# Nanobody designs against a Burkholderia hydroxymethylpyrimidine kinase

The target was the bifunctional hydroxymethylpyrimidine kinase/phosphomethylpyrimidine kinase of an unclassified Burkholderia, possibly just one domain of it.

Target sequence: MPSNAPPIVLTFGLSDPTGGSGLQADLMTLASMGCHGVSVLTGYTVRDSAACDEVTGLDPDVVAAQARMLLEDMPVAAFKIGAATRAEVVSAIAEVVADYDGVPLVLAPDFTLDDEHVLDRKST

Starting nanobody (VHH), numbered sequentially along the chain: QVQLVESGGGLVQPGGRLRLSCAASGFTFSDALMQWYRQSPGTERELVAAIWPGSDGTDYGDSVKGRFTISRDNAKTTVYLEMNSLKPEDTATYYCSAWVGRTLYWGRGTQVTVSS

Modelled complex:
Amino acid sequence: MPSNAPPIVLTFGLSDPTGGSGLQADLMTLASMGCHGVSVLTGYTVRDSAACDEVTGLDPDVVAAQARMLLEDMPVAAFKIGAATRAEVVSAIAEVVADYDGVPLVLAPDFTLDDEHVLDRKST
Amino acid sequence: QVQLVESGGGLVQPGGRLRLSCAASGFTFSDALMQWYRQSPGTERELVAAIWPGSDGTDYGDSVKGRFTISRDNAKTTVYLEMNSLKPEDTATYYCSAWVGRTLYWGRGTQVTVSS
């Protein structure tokens, strides 16, 4: 494949059906930055823009399996980890990312201009 | 060697206040995501609050939002949890956590008991 392909960024997060945060916001922001966003669902929410009625977390093994399936298939250039709700899920994510020590990791609730420098790979 | 030491737990009446501290060492504190989790018997450890590196950014679990405040002091390498309007449901072991680079570390926890 051409070396000019957009960098692939794997984001872990909750589904926010409003699109204002979580996986949906991450994927839209990554697309606007010229990246190919791929996602690992850690849980889903029942919410609107003002309030969250329910959060349902996924089994940590399922979270890890989603991530490893993608990582075995495609050259992920960076990880992004947002807010997590349960320790076992956070631990499963940590175990996965530890296996890919050459891949930079962004710890942020949302992408910002500072994160563009990490993802751009032309910045230090 | 990374170390996280929680303190400030104890017994408090409903409606009361408590301040937890987590003294950290062995890593560049200002670069770390610092978090508080809690666990009640028979439950999984859940996020209480997070404070992101290099910013004023904070997140809270829904059940504590508006009542708890996370903060950090980079000069003292310490993260705090101010707990107000405490309820019996807040009774738990509270754990400090640090995400340093790509490794997640845990403290040993401090007990908070909210009871009449």
């Amino acid at each position: 494949m051409p070396s000019n392909a957009p960098p692939i960024v794997l984001t872990f997060g909750l589904s926010d059906p409003t699109g204002g945060s979580g996986l949906q916001a991450d994927l839209m922001t990554l697309a606007s930055m010229g990246c190919h966003g791929v996602s690992v669902l850690t849980g889903y929410t029942v919410r609107d823009s003002a309030a969250c009625d329910e959060v349902t977390g996924l089994d940590p093994d399922v979270v890890a399996a989603q991530a490893r399936m993608l990582l075995e298939d495609m050259p992920v250039a960076a990880f992004k980890i947002g807010a997590a709700t349960r320790a076992e899920v956070v631990s499963a994510i940590a175990e996965v990312v530890a296996d890919y020590d050459g891949v930079p990791l962004v710890l942020a609730p949302d992408f910002t201009l500072d994160d563009e420098h990490v993802l751009d790979r032309k910045s230090t | 060697q990374v170390q996280l030491v929680e303190s400030g737990g104890g017994l408090v009446q409903p409606g009361g206040r408590l301040r937890l501290s987590c003294a950290a060492s062995g890593f560049t504190f200002s670069d770390a995501l610092m978090q508080w989790y809690r666990q009640s018997p028979g439950t999984e450890r859940e996020l209480v609050a997070a404070i992101w590196p290099g910013s004023d950014g904070t997140d809270y679990g829904d059940s504590v939002k508006g009542r708890f405040t996370i903060s950090r002091d980079n000069a003292k390498t310490t993260v705090y949890l101010e707990m107000n309007s405490l309820k019996p449901e807040d009774t738990a072991t509270y754990y400090c956590s640090a995400w340093v680079g790509r490794t997640l570390y845990w403290g040993r926890g401090t007990q908070v008991t909210v009871s009449s």

All structures were predicted, and every binding outcome was computed from them rather than measured.

## W52I

Replacing W52 in the binder's CDR2 with isoleucine caused a large predicted loss. The tryptophan had rested against the target's G82, A83, L107, A108 and P109, and without it the complex could not be modelled reliably. A short, branched side chain probably could not cover that patch as a flat ring did. The starting sequence remained the working design.

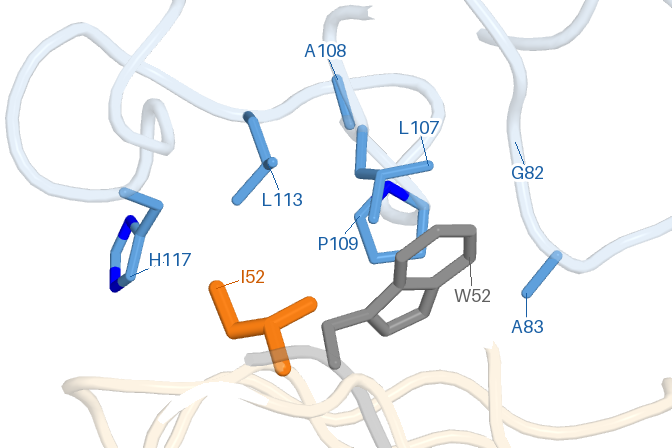
W52I near target G82, A83 and L107 to P109, with the old side chain gray, the new one orange and target residues blue. Dashes in these pictures mark polar contacts in a single prediction; the discussion ignores those that don't recur across predictions.

## W99N

With W99N in CDR3, predicted affinity fell sharply. The binder's tryptophan had lain among the target's I81, V90, I93, A94, L105 and L107, a hydrophobic surface formed by helix and strand. The variant had no dependable placement, plausibly because a polar amide suited those neighbours poorly. W99 was kept.

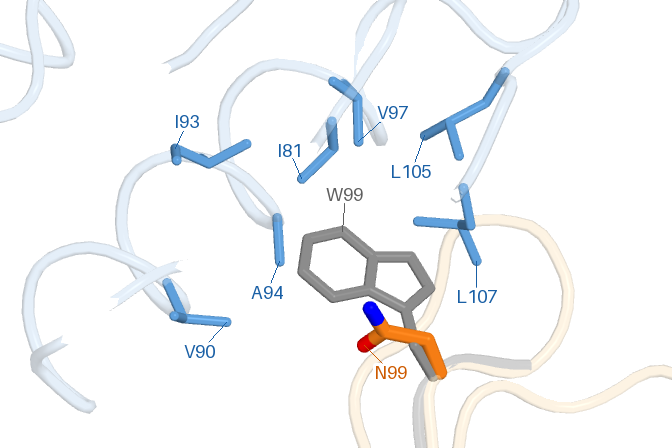
W99N, overlaid on the earlier pose, beside target I81, V90, I93, A94, L105 and L107.

## R102G

Predicted binding was greatly reduced by R102G, also in CDR3. The arginine had hydrogen-bonded to the backbone of target V97 and V103 and leaned against V97 and D101, where the helix runs into a loop. Glycine has no side chain to do either, which may explain why the binder's placement became uncertain. The replacement was dropped.

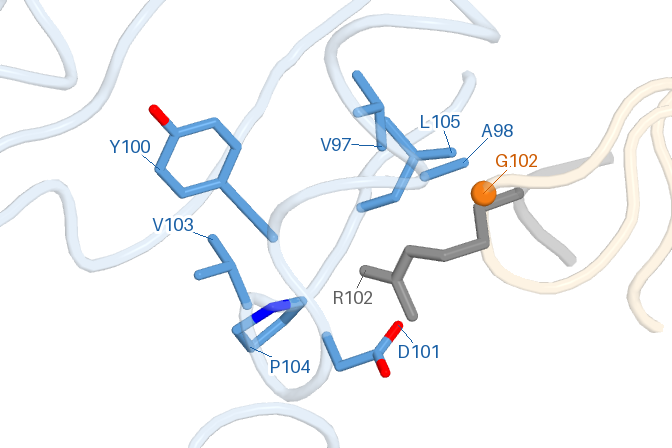
R102G beside target V97, D101 and V103.

## D59G/L104Q

Combining D59G in CDR2 with L104Q in CDR3 brought a large predicted loss and was not carried forward. The binder's D59 had only grazed target A83 and P109, while its L104 had met V90 and A94 on the helix. No trustworthy complex emerged. Glutamine may have been too polar for that helix face, but this design could not separate the two replacements.

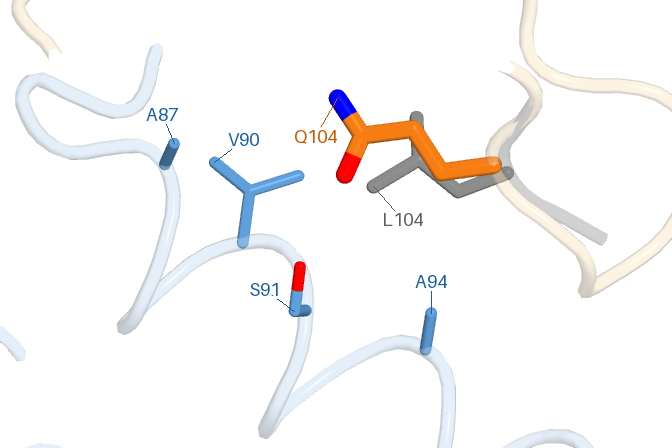
L104Q, overlaid on the earlier pose, near target V90 and A94.

## L33D

Predicted affinity dropped steeply with L33D in CDR1. The binder's leucine had touched L107 on the target's strand, and the aspartate variant could not be placed with confidence. Burying a carboxylate against a hydrocarbon side chain is costly, a likely reason for the loss. The working design did not change.

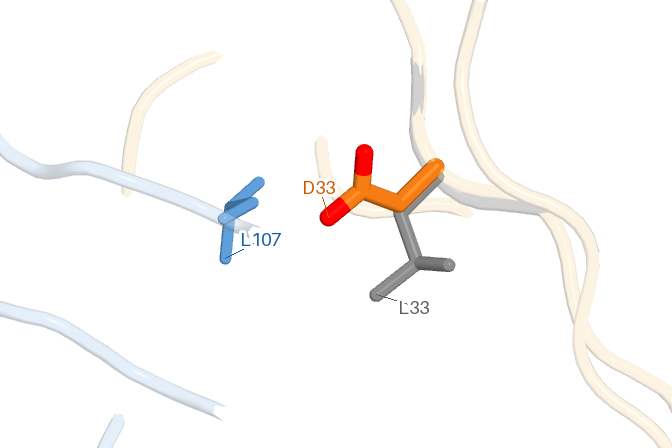
L33D, overlaid on the earlier pose, next to target L107.

## L33M

Predicted binding was improved by L33M. Methionine preserved the contact with target L107 and also reached A83, which the binder's framework L47 now touched as well. The longer, flexible side chain appeared to bridge the target's strand and neighbouring loop while keeping the contact nonpolar. This became the working design.

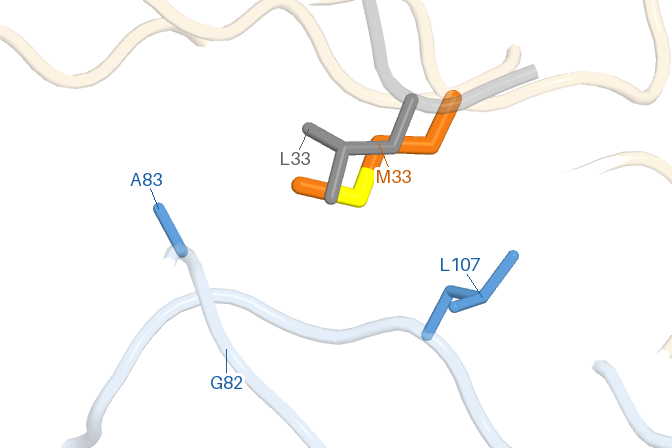
L33M with target G82, A83 and L107.

## M33F/W52Y

Making M33F and W52Y together gave a predicted gain, and both entered the working design. F33 added target G82 to the A83 and L107 contacts that methionine had made. Y52 covered G82, L107, A108 and P109, as tryptophan had, and formed a new hydrogen bond to the backbone of A83.

Elsewhere, the binder's Y37 met target R86, W99 reached V97, and R102 hydrogen-bonded to the backbone of D101, while L104 lost A94. The two rings may have fitted the loop and strand better as a pair, but neither could be credited alone.

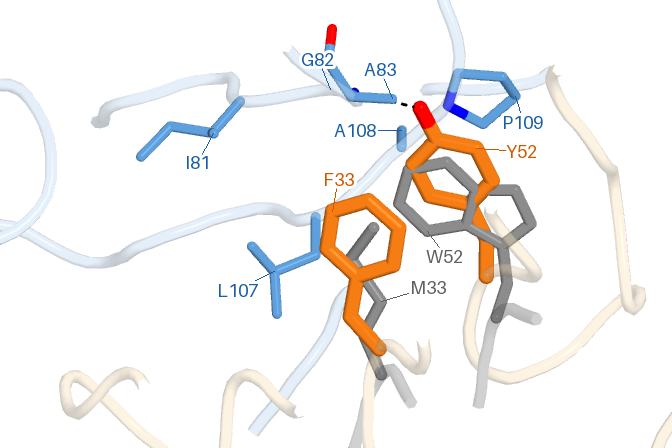
M33F/W52Y against target G82, A83, L107, A108 and P109.

## Y52W/S55G

The CDR2 pair Y52W/S55G greatly reduced predicted binding and was discarded. Tryptophan stayed against target L107, A108 and P109, but hydrogen-bonded to the backbone of L107 instead of A83. Both it and the binder's F33 lost contact with G82. Binder position 55 had no persistent target contact with either side chain. The bulkier ring may have fitted poorly beside F33, although an effect of glycine on the CDR2 loop could not be excluded.

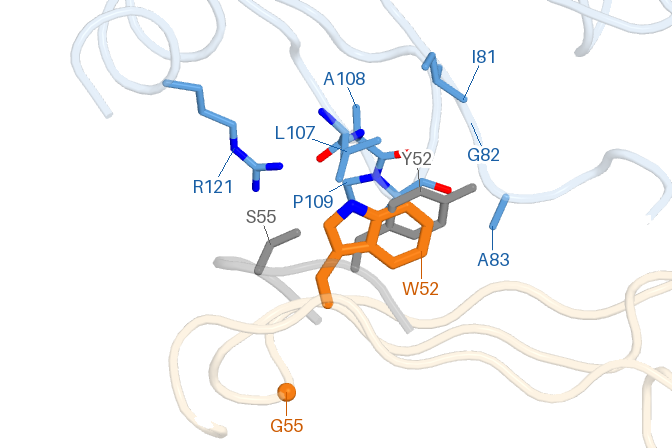
Y52W/S55G with target G82, A83, L107, A108 and P109.

## Y52R/R102F

A large predicted loss followed Y52R/R102F, so neither replacement was kept. The binder's Y52 had covered the target's loop and strand, and its R102 had hydrogen-bonded to the backbone of V97, D101 and V103. The variant yielded no reliable model. It put a charge on a largely nonpolar patch and a ring without hydrogen-bond donors at a polar site, and either might have been enough.

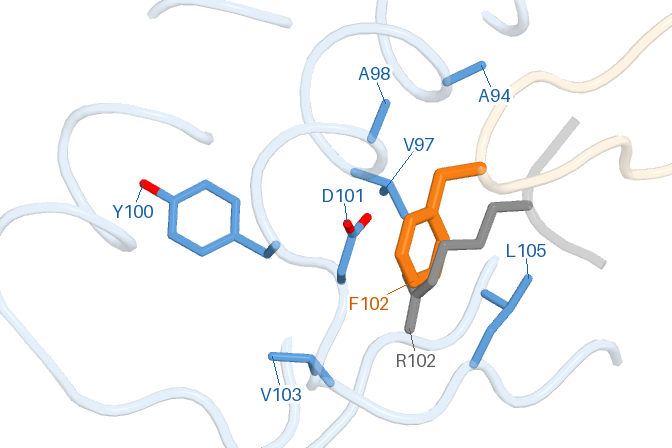
R102F near target V97, D101 and V103.

## F33I

F33I sent predicted affinity sharply down. Isoleucine touched only target L107, giving up the G82 and A83 contacts of phenylalanine. The binder's Y52 also lost L107, and its Y37 lost R86. Hydrophobicity alone was evidently insufficient at position 33, and reach toward the target loop seemed to matter, as it had with methionine. F33 stayed.

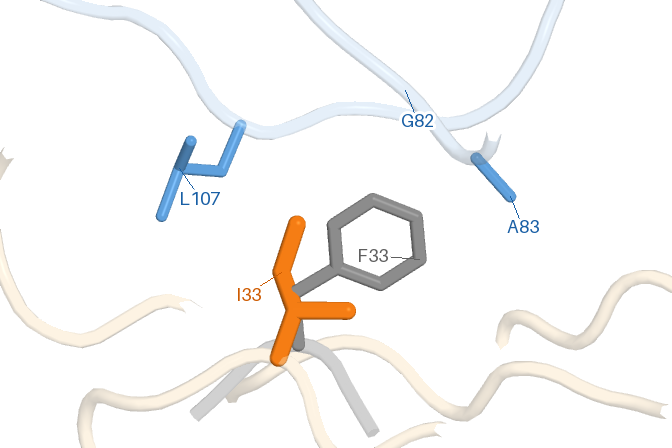
F33I beside target G82, A83 and L107.

## L104Y

With L104Y in CDR3, predicted binding was much reduced. The binder's leucine had sat against V90 on the target helix, whereas the tyrosine variant had no well-defined position on the target. The larger, stiffer side chain with its polar tip may not have fitted this close approach. Leucine was retained.

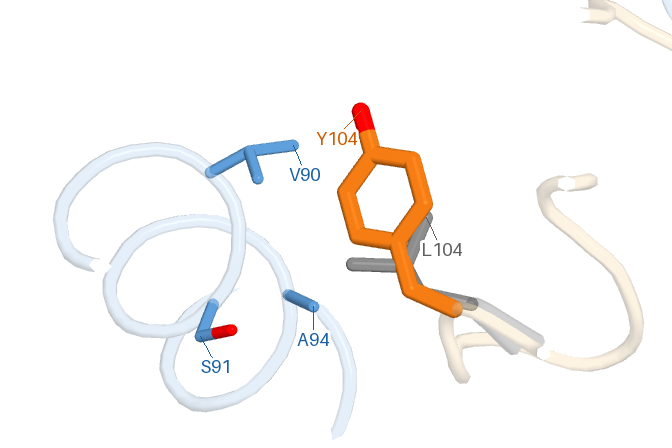
L104Y, overlaid on the earlier pose, by target V90, S91 and A94.

## Y52H

Y52H produced a large predicted loss and was set aside. Histidine kept target A108 and P109 but lost G82, L107 and the hydrogen bond to A83. The binder's F33 traded G82 for P109, its D59 also reached P109, and its Y37 lost R86. The smaller, more polar ring seemed to let this part of the interface shift, and a new salt bridge from binder D62 to target R47 did not make up for it.

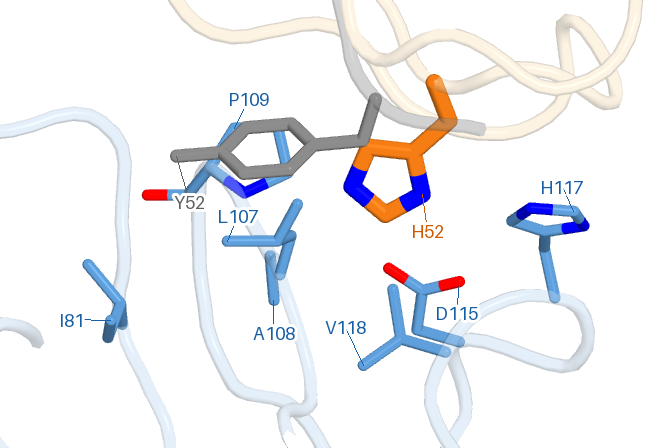
Y52H near target L107, A108 and P109.

## A50P

Predicted affinity fell a long way with A50P in CDR2. Proline made fuller contact with target A83 than alanine had, and the binder's L104 regained A94. However, Y52 lost target G82, Y37 lost R86, and R102 lost its hydrogen bond to D101. Proline restricts the backbone and removes an amide hydrogen, so it may have disturbed the strand leading into Y52. The working design kept alanine.

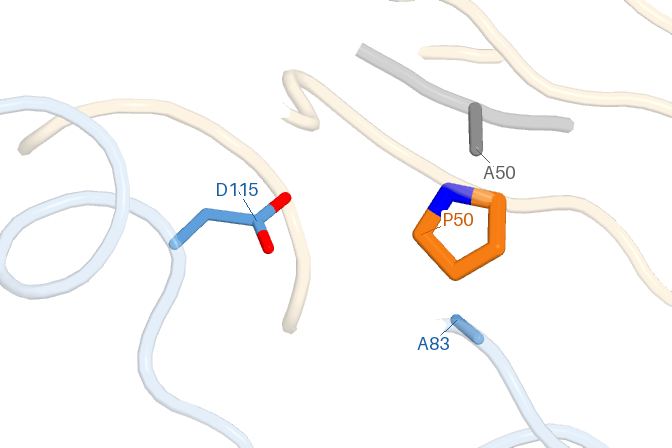
A50P next to target A83.

## Y52F

Removing the tyrosine hydroxyl with Y52F reduced predicted binding, though less than histidine had. Phenylalanine still lay against target G82, L107, A108 and P109, and only the hydrogen bond to the A83 backbone disappeared. This clean comparison suggested that the hydroxyl contributed something beyond the ring's coverage. Y52 was retained.

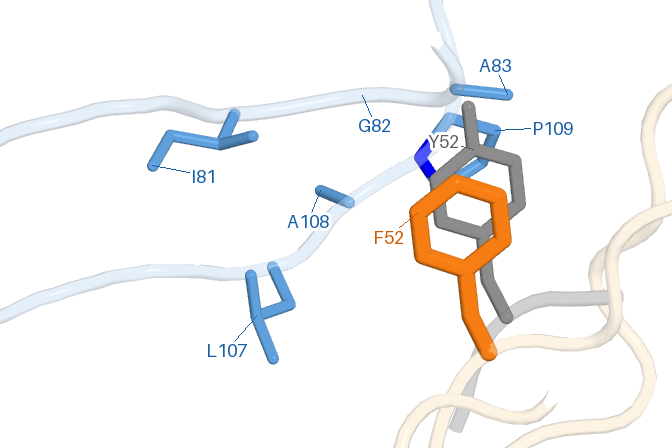
Y52F with target G82, A83, L107, A108 and P109.

## S55D

Predicted binding was essentially unchanged by S55D. Neither serine nor aspartate at this CDR2 position made a lasting contact with the target, so the added charge probably faced solvent. The working design kept serine.

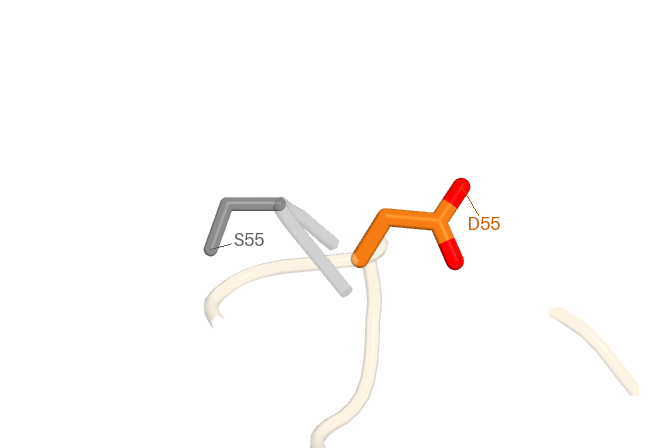
S55D, with the old binder overlaid on the new pose and no target residue close enough to be drawn.

## Y52N

Y52N led to a large predicted loss. Of tyrosine's target contacts, asparagine kept only P109. The binder's F33 left A83 and picked up A108 and P109, and its D59 also met P109. As with histidine, the neighbours appeared to shift around a side chain too small to span the site, and the ability to hydrogen-bond did not compensate. The replacement was rejected.

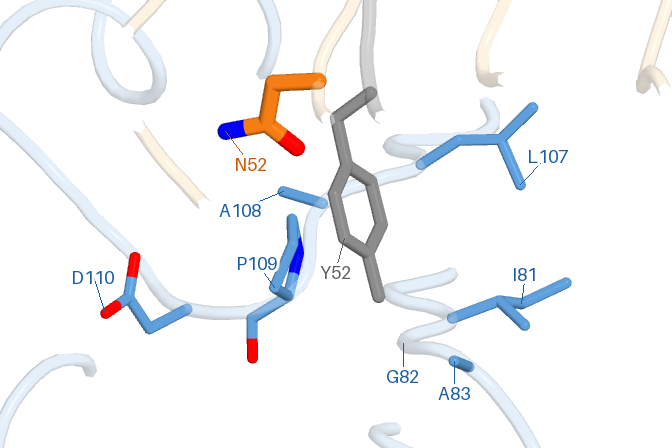
Y52N near target G82, A83, L107, A108 and P109.

## D59G

On its own, D59G lowered predicted affinity steeply and was not kept. The binder's aspartate had touched only target A83, yet the glycine variant could not be placed reliably. That modest contact did not explain so large an effect, and glycine may instead have loosened the binder's own structure. D59G could therefore have accounted for the earlier loss with D59G/L104Q, leaving the effect of glutamine unresolved.

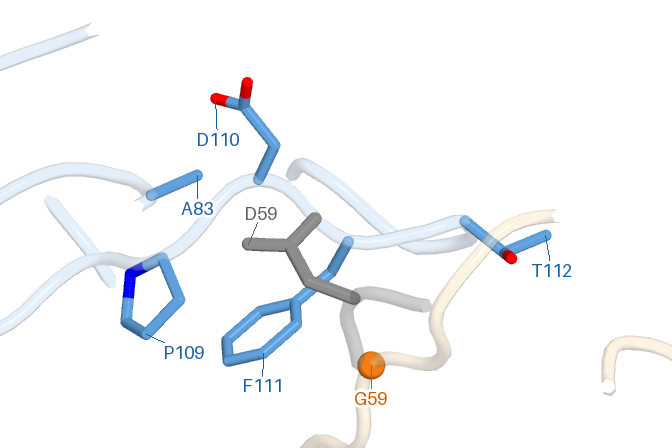
D59G beside target A83 and P109.

## W99L

Predicted affinity rose with W99L, which joined the working design. Tryptophan had touched target V90, A94, V97, L105 and L107, while leucine touched only L107. The binder's R102 gained contact with A98 and its L104 with S91, although R102 lost its hydrogen bond to D101 and Y37 lost R86.

The contacts did not fully explain the gain. A smaller side chain may have let CDR3 settle closer to the target helix while, unlike asparagine, keeping the site hydrophobic.

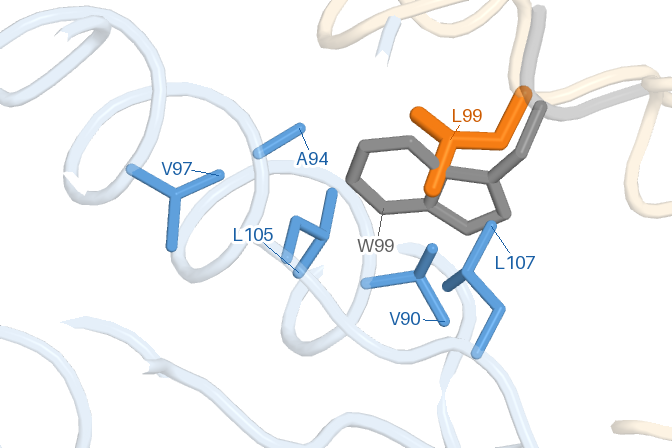
W99L with target V90, A94, V97, L105 and L107.

## The final design

The best design overall carried L33F/W52Y/W99L. Its predicted binding was greatly improved over the start, and its interface was modelled with confidence.

Final sequence: QVQLVESGGGLVQPGGRLRLSCAASGFTFSDAFMQWYRQSPGTERELVAAIYPGSDGTDYGDSVKGRFTISRDNAKTTVYLEMNSLKPEDTATYYCSALVGRTLYWGRGTQVTVSS

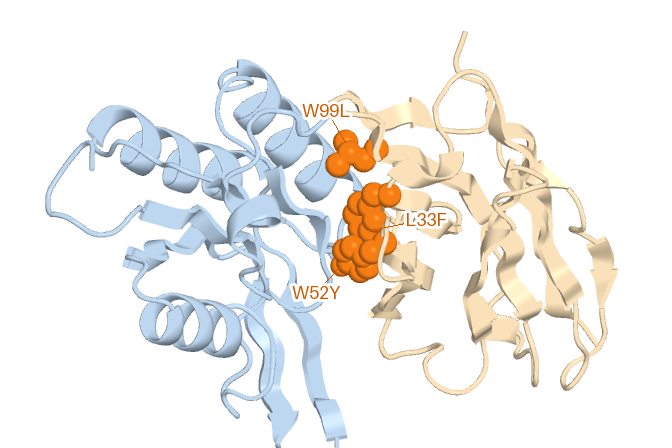
The whole final complex, with the target pale blue, the binder pale orange and side chains that differ from the start shown as orange spheres.

## What the predictions favored at this target

The target's G82 and A83, together with L107 to P109, formed a largely nonpolar patch served by binder positions 33 and 52. The predictions favored phenylalanine at 33, paired with tyrosine at 52 to cover the patch and hydrogen-bond to the A83 backbone. Methionine also reached the loop from 33, whereas isoleucine and aspartate fared badly. At 52, phenylalanine cost some predicted affinity, and isoleucine, histidine and asparagine cost much more.

Along the target helix and adjoining strand, the predictions favored moderately sized hydrophobic side chains in CDR3. Leucine at 99 did better than tryptophan despite touching less, and leucine at 104 did far better than tyrosine. At the helix's end, arginine at 102 supplied long-reaching hydrogen bonds to the backbone of target V97, Y100 and V103, and neither design that removed it held up.

The binder's framework held target A83 to A87 through Y37, R45, L47 and W106, with backbone hydrogen bonds to A84, T85 and A87, while its E44 formed a salt bridge with R86. These binder positions were never varied, so their preferences remained untested, as did the effect of E44 lying near the like-charged target E88.

Position 55 tolerated aspartate. The predictions argued against proline at 50, glycine at 59 or 102, and small polar side chains at 33, 52 or 99.